The target is an ATP-dependent Zn protease from Vibrionaceae.

Target sequence, possibly a single domain: MKKHIAIIAISSAFLSSALSAQTSELQVFGQIERTQIENVSTQLPSRIDSGATTSSVHAINIKTHFESEKEMVTFDFPLPNREIVKMKKKVERIAKIRQASSNSIKTRPVVNLNVVIQGKPIFAEFTLKDRSHMTYPVLIGRNILENRAIVDVSINQPL

Starting minibinder sequence: MTPYELIIRFLRKYYGVDEIEAREENGTRYFVFRSAGGNLYEAIFDPDDDDDDDEINVNIRPRKQ

Co-folded model of the target and the binder:
């Protein structure tokens, strides 16, 4: 009779460890999350978009240049309180181009940013884009969501 | 102007390059070039991407060995 208790306890501990490791890796994101971006004093409302491959931030005055062989970008990140945060980052890639005029080609650069979402630090790629409506200055795409979060559209809905 | 012509013009002006190796595989065009600064780059154009009407996906990034 006492031997059965020891066998059950060993099996339960092993199974509990395996299940705990699997479930502790996924977060739940709603339709909207708040994102803390490096060097920005406030959290920003962020659209969660599982249809987007790469995350995005609203930026203006986006200008690329080379410092020797290193491709760099400067940009302005306008805040809802009308303050502007100026940033300079390494260009990880040029995601998109468009012809803005007969003599002007605009680029959509990609930079790495340190952000915090639901208290978790994330280092990830963001495209820089001038977004016309500015309702959500941040868009969180699959590059952040994949292997990190599931999306529950019933929570954190827009007001 | 075609998307191909726009990409080639952009690469030459922006990266200061004369030589661009281009190939096509299954409707996707690949461009390999070395910038004036000596770095090797790769651009991937996929004409089936439609994220924005006026933008062309190029995904231009440095290559490593």

All structures and outcomes described here are computed by a structural model, so they are plausible predictions that no measurement has confirmed.

The first mutant changes the binder's I to L at position 7, in the first helix, and N to A at position 57, in a loop. I7 only grazes target I97, while N57 lies against target K96 and hydrogen bonds to it. Predicted affinity is essentially unchanged, and the starting design remains the running best. L7 sits more fully against I97, and A57 still touches K96 without the hydrogen bond. Binder Y15 gains a hydrogen bond to target E71, while binder N59 loses its bonds to target R93, I94 and A95, so gains and losses may cancel.

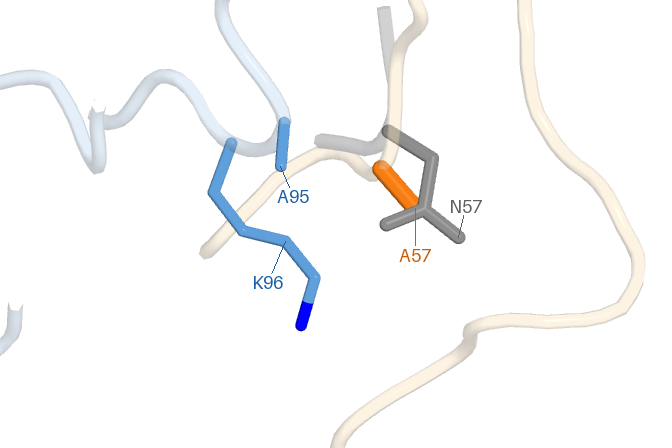
N to A at binder position 57, with the old side chain in gray, the new one in orange, and target A95 and K96 in blue. Here and below, any dashes link polar atoms that lie close in one sampled model; only those that persist from model to model count as bonds in the text.

The next mutant has L to I at position 6 and D to W at position 51. L6 rests on target I97, Q99 and I105, whereas D51, in a loop, has no stable contact with the target. Predicted affinity decreases. I6 only skims the residues that leucine covered, and W51 finds no lasting partner. Isoleucine branches closer to the backbone and may not reach as well from the helix, though the tryptophan could also contribute.

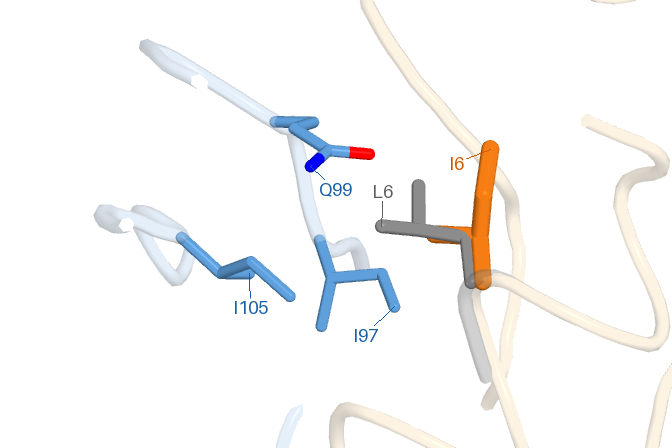
L to I at binder position 6, beside target I97, Q99 and I105.

At the same sites, L to N at position 6 is paired with D to E at position 51, again replacing the leucine that meets target I97, Q99 and I105 and an unengaged aspartate. The result is a large predicted loss. N6 makes only glancing contact with Q99 and I105, and binder N59 loses its hydrogen bonds to the target. E51 does form a salt bridge with target K129, but that probably cannot make up for placing a polar amide by a largely hydrophobic patch.

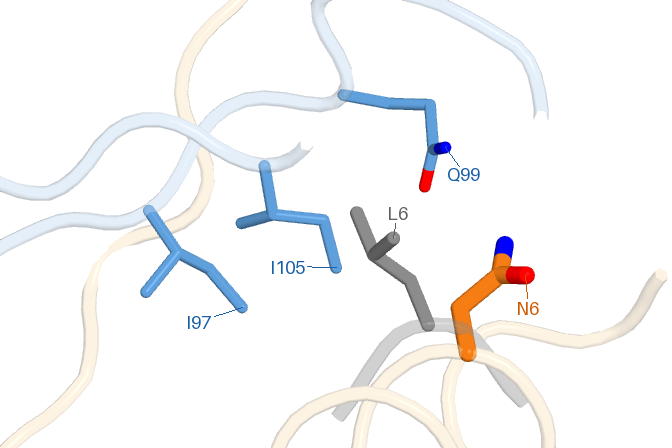
L to N at binder position 6, with target I97, Q99 and I105.

Another mutant combines L to F at position 6 with Y to N at position 15. Both sit in the first helix, L6 on the patch around target I105 and Y15 against target F66. The pair is computed to be strongly unfavorable. The model cannot place this binder reliably, so there are no new contacts to interpret. Phenylalanine may be too bulky for the leucine site, and asparagine offers F66 no ring to lie against.

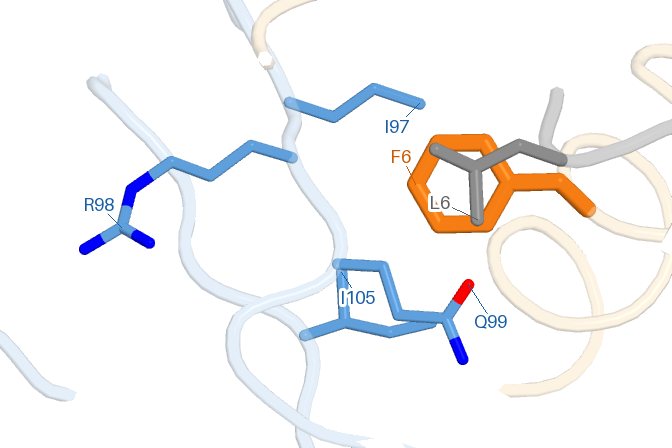
L to F at binder position 6, shown with target I97, R98, Q99 and I105.

L to E at position 6 comes together with E to I at position 55. L6 contacts target I97, Q99 and I105, and the loop residue E55 lies along target K96 and R98 while forming a salt bridge with target R108. These changes are expected to reduce affinity sharply. No dependable bound arrangement emerges. A likely difficulty is that the mutant puts a charge by hydrophobic residues and also removes one from a basic surface that suits it.

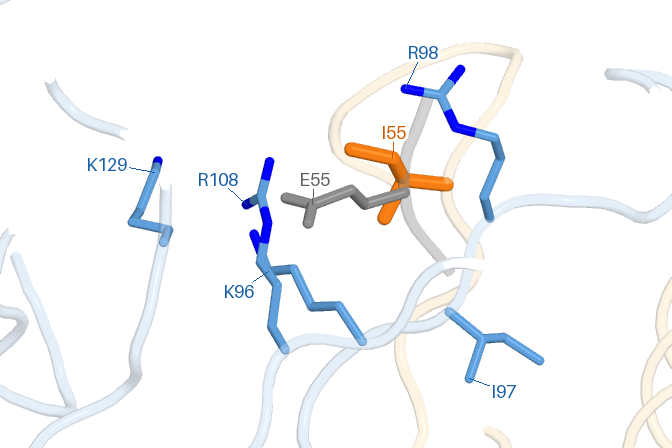
E to I at binder position 55, with target K96, I97, R98, R108 and K129.

The next changes are V to F at position 58 and R to D at position 61. V58 fits among target I94, K96 and I97, and its backbone hydrogen bonds to that of target A95. R61, in the fourth strand, touches target R93 despite their like charges. Predicted affinity decreases greatly, and the binder's placement becomes uncertain. Aspartate would seem a natural partner for R93, which casts suspicion on crowding by phenylalanine, but neither change is tested alone.

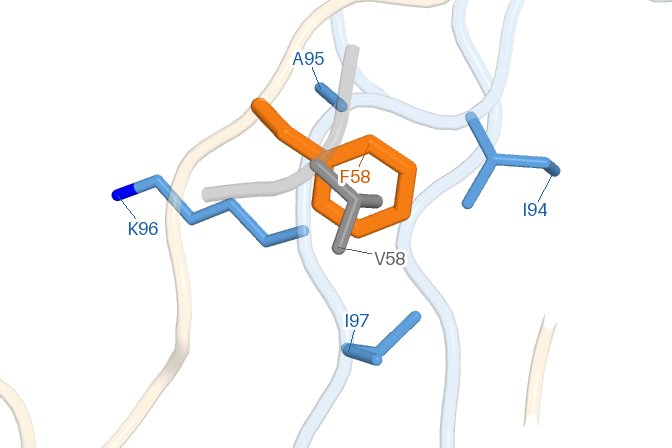
V to F at binder position 58, near target I94, A95, K96 and I97.

A further mutant carries F to I at position 10 and P to H at position 62. From the first helix, F10 covers target I97, I105 and T107, while P62, in the fourth strand, just brushes target E92. A large loss is predicted. I10 touches target I97, Q99 and I105 but not T107, and H62 has no persistent contact. Binder L6 slips off Q99 and I105, while binder K13 and Y14 move onto I105. This suggests that the helix settles differently without the aromatic ring.

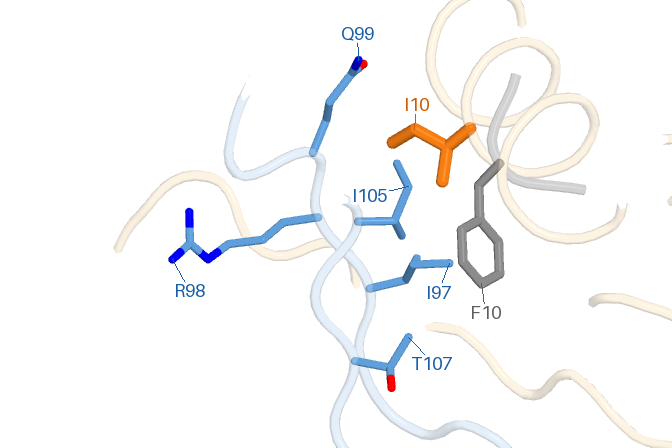
F to I at binder position 10, with target I97, R98, Q99, I105 and T107.

L to P at position 6 is next combined with E to D at position 55. The old leucine meets target I97, Q99 and I105, and the old glutamate meets target K96, R98 and R108. This combination is computed to be highly unfavorable. The model gives no trustworthy complex. Proline probably disturbs the helix, and the shorter aspartate may reach R108 less easily, although its own effect cannot be separated.

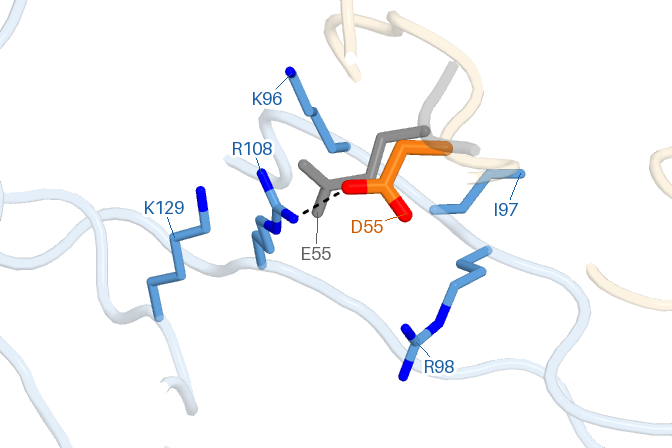
E to D at binder position 55, alongside target K96, I97, R98, R108 and K129.

The following mutant has Y to K at position 14 and I to Y at position 60. Y14, in the first helix, lies against target F66 and hydrogen bonds to target T64 and E71. I60, in the fourth strand, engages target I94 through both packing and backbone hydrogen bonding. Predicted affinity falls steeply. With the bound geometry unresolved, any reason is tentative: lysine lacks a flat ring for F66, and tyrosine may be too large beside I94.

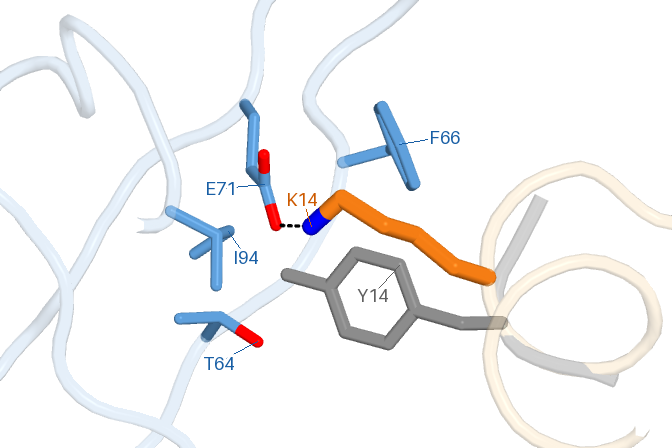
Y to K at binder position 14, with target T64, F66, E71 and I94.

F to N at position 10 is paired with V to I at position 58. F10 spans target I97, I105 and T107, and V58 sits against target I94, K96 and I97. The mutant is expected to reduce affinity greatly, so the starting design is still the running best. The binder shifts on the target, with N10 touching target I97, R98 and I105 and binder L6 leaving target Q99 and I105. I58 keeps the backbone bond to target A95 but packs only against K96. Both the lost ring and the extra bulk at position 58 could disturb the hydrophobic fit.

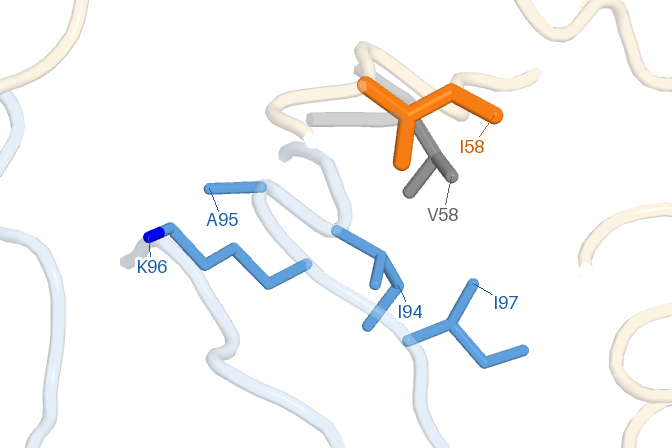
V to I at binder position 58, beside target I94, A95, K96 and I97.

Next come Y to H at position 14 and G to K at position 16. Y14 contacts target T64, F66 and E71, while G16, in the loop after the helix, has no regular partner. Predicted affinity increases, and both changes are carried into the new running best. H14 keeps the contact with F66 and the hydrogen bond to E71, gives up T64, and reaches target I94. K16 makes no steady contact. Histidine may suit the site because, like tyrosine and unlike lysine, it combines a flat ring with hydrogen bonding, but an indirect benefit from K16 is also possible.

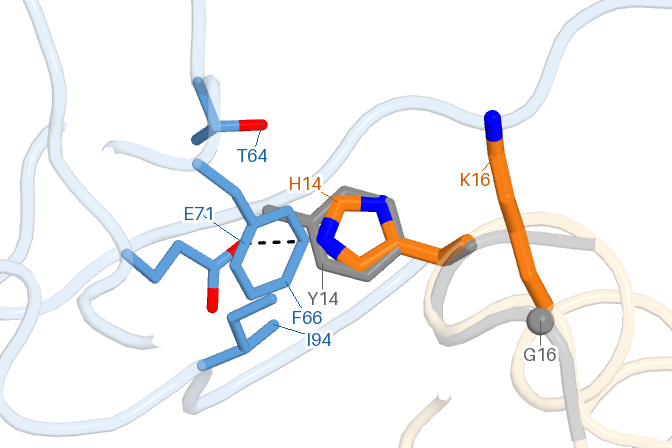
Y to H at binder position 14 and G to K at position 16, with target T64, F66, E71 and I94.

On this background, a mutant makes I to V at position 56 and I to L at position 60. The loop residue I56 pairs its backbone with that of target I97, and I60 both pairs with and rests on target I94. The predicted loss is large. V56 and L60 preserve those interactions, while binder H14 loses I94 and binder Y15 gains a hydrogen bond to target E71. These small differences do not explain the size of the loss.

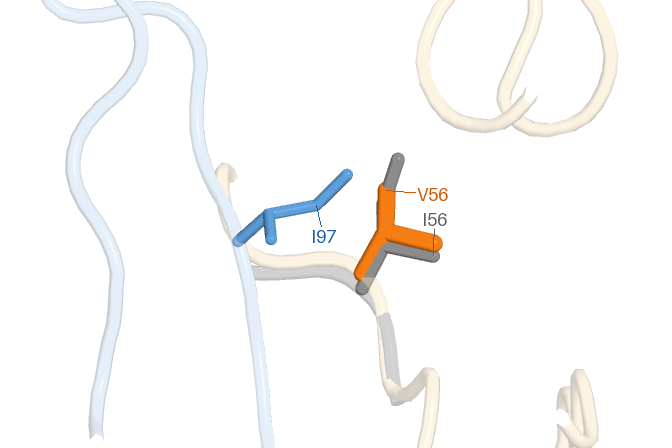
I to V at binder position 56, next to target I97.

The next mutant has N to L at position 39 and N to D at position 59. N39, in the third strand, hydrogen bonds to the backbone of target E69. N59, in the fourth, hydrogen bonds to target R93 and pairs its backbone with target I94 and A95. Together the changes are expected to enhance affinity, and both join the running best. L39 lies against E69, while D59 only grazes R93 and I94. Binder N57 bonds to target K96, as in the starting design, binder V58 trades packing on target I97 for A95, and binder H14 loses I94. Leucine packing and a negative charge near R93 may help, but no salt bridge appears, and neither change can be credited alone.

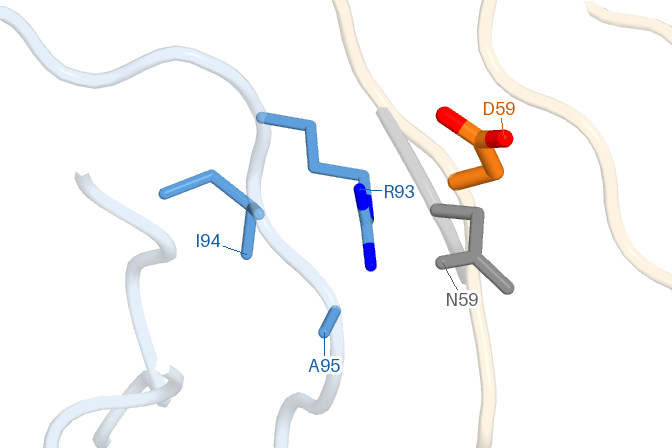
N to D at binder position 59, with target R93, I94 and A95.

I to V at position 56 and I to L at position 60 are then applied to the updated running best, where the isoleucines still pair with target I97 and I94, respectively. Predicted affinity decreases. The backbone bonds survive and L60 still touches I94. Binder L6 gains contact with target I97 and R98, and binder Y15 bonds to target E71, but binder V58 loses target K96. The contacts give no clear cause, although leucine favors an extended backbone less than isoleucine does.

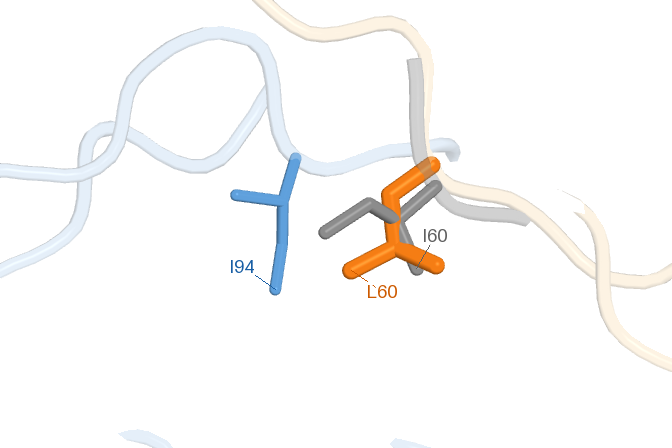
I to L at binder position 60, beside target I94.

Another mutant couples E to I at position 24 with I to L at position 60. E24, in the first strand, has no sustained target contact, and I60 lies against target I94. This pair is computed to be very unfavorable. I24 is likewise unengaged, L60 keeps the interactions with I94, and binder V58 regains target I97, none of which accounts for the result. Every mutant containing L60 fares worse, which suggests a preference for isoleucine without isolating it.

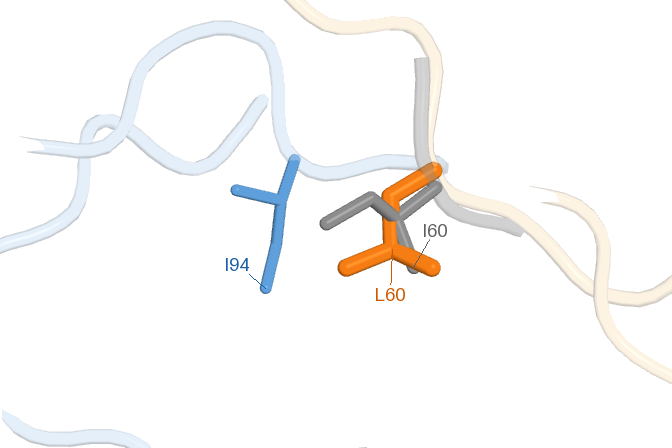
I to L at binder position 60, shown with target I94.

R to Y at position 34 is combined with I to V at position 56. R34, in the second strand, has no consistent partner on the target, and I56 bonds through its backbone to target I97. The outcome is a predicted loss, and the running best stands. Y34 makes no lasting contact and V56 retains the backbone bond, while binder L6, I7 and V58 all gain contact with I97. The contacts do not explain the loss, which might arise within the binder's own fold.

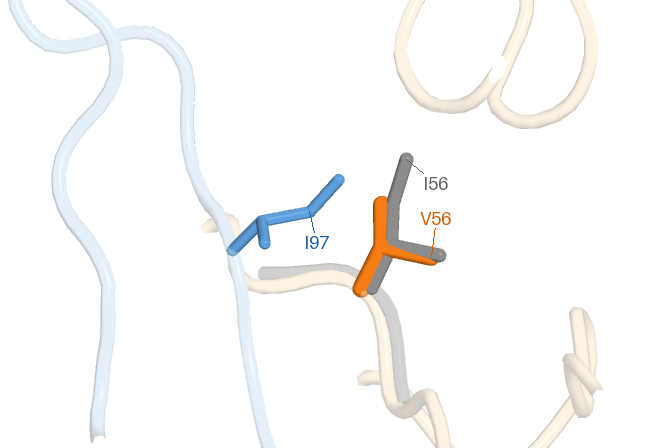
I to V at binder position 56, shown with target I97.

The best design overall carries Y to H at position 14, G to K at position 16, N to L at position 39 and N to D at position 59. It shows a large predicted gain in affinity over the start, and its interface is modelled with confidence.

Final sequence: MTPYELIIRFLRKHYKVDEIEAREENGTRYFVFRSAGGLLYEAIFDPDDDDDDDEINVDIRPRKQ

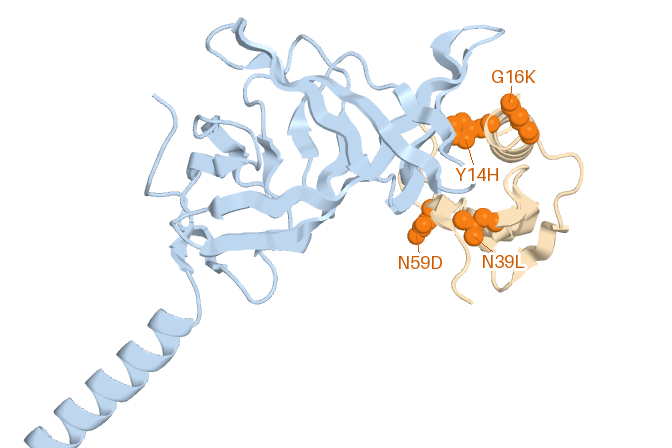
The whole final complex, with the target in pale blue, the binder in pale orange, and side chains that differ from the start as orange spheres.

For this target, the predictions favor a binder whose helix covers the patch around target I97, Q99, I105 and T107, using leucine at position 6 and phenylalanine at position 10. Shape seems to matter as well as hydrophobicity, since even mutants with nonpolar replacements there lose predicted affinity. Farther along the helix, rings at positions 14 and 15 suit target F66, with histidine at 14 also hydrogen bonding to target E71. Leucine at 39 meets target E69 and is favored together with aspartate at 59, near target R93.

The predictions also favor an extended binder segment whose backbone at positions 56, 58 and 60 pairs with target I97, A95 and I94. The preferred side chains are isoleucine, valine and isoleucine, respectively, all branched near the backbone, preceded by glutamate at 55 to reach target R108. Because every mutant carries two changes, these single-position preferences remain inferences. With that caution, the predictions argue against polar residues or proline on the hydrophobic face of the helix, loss of its rings, removal or shortening of the acid at 55, added bulk at 58 or 60, and even conservative replacement of the isoleucines at 56 and 60.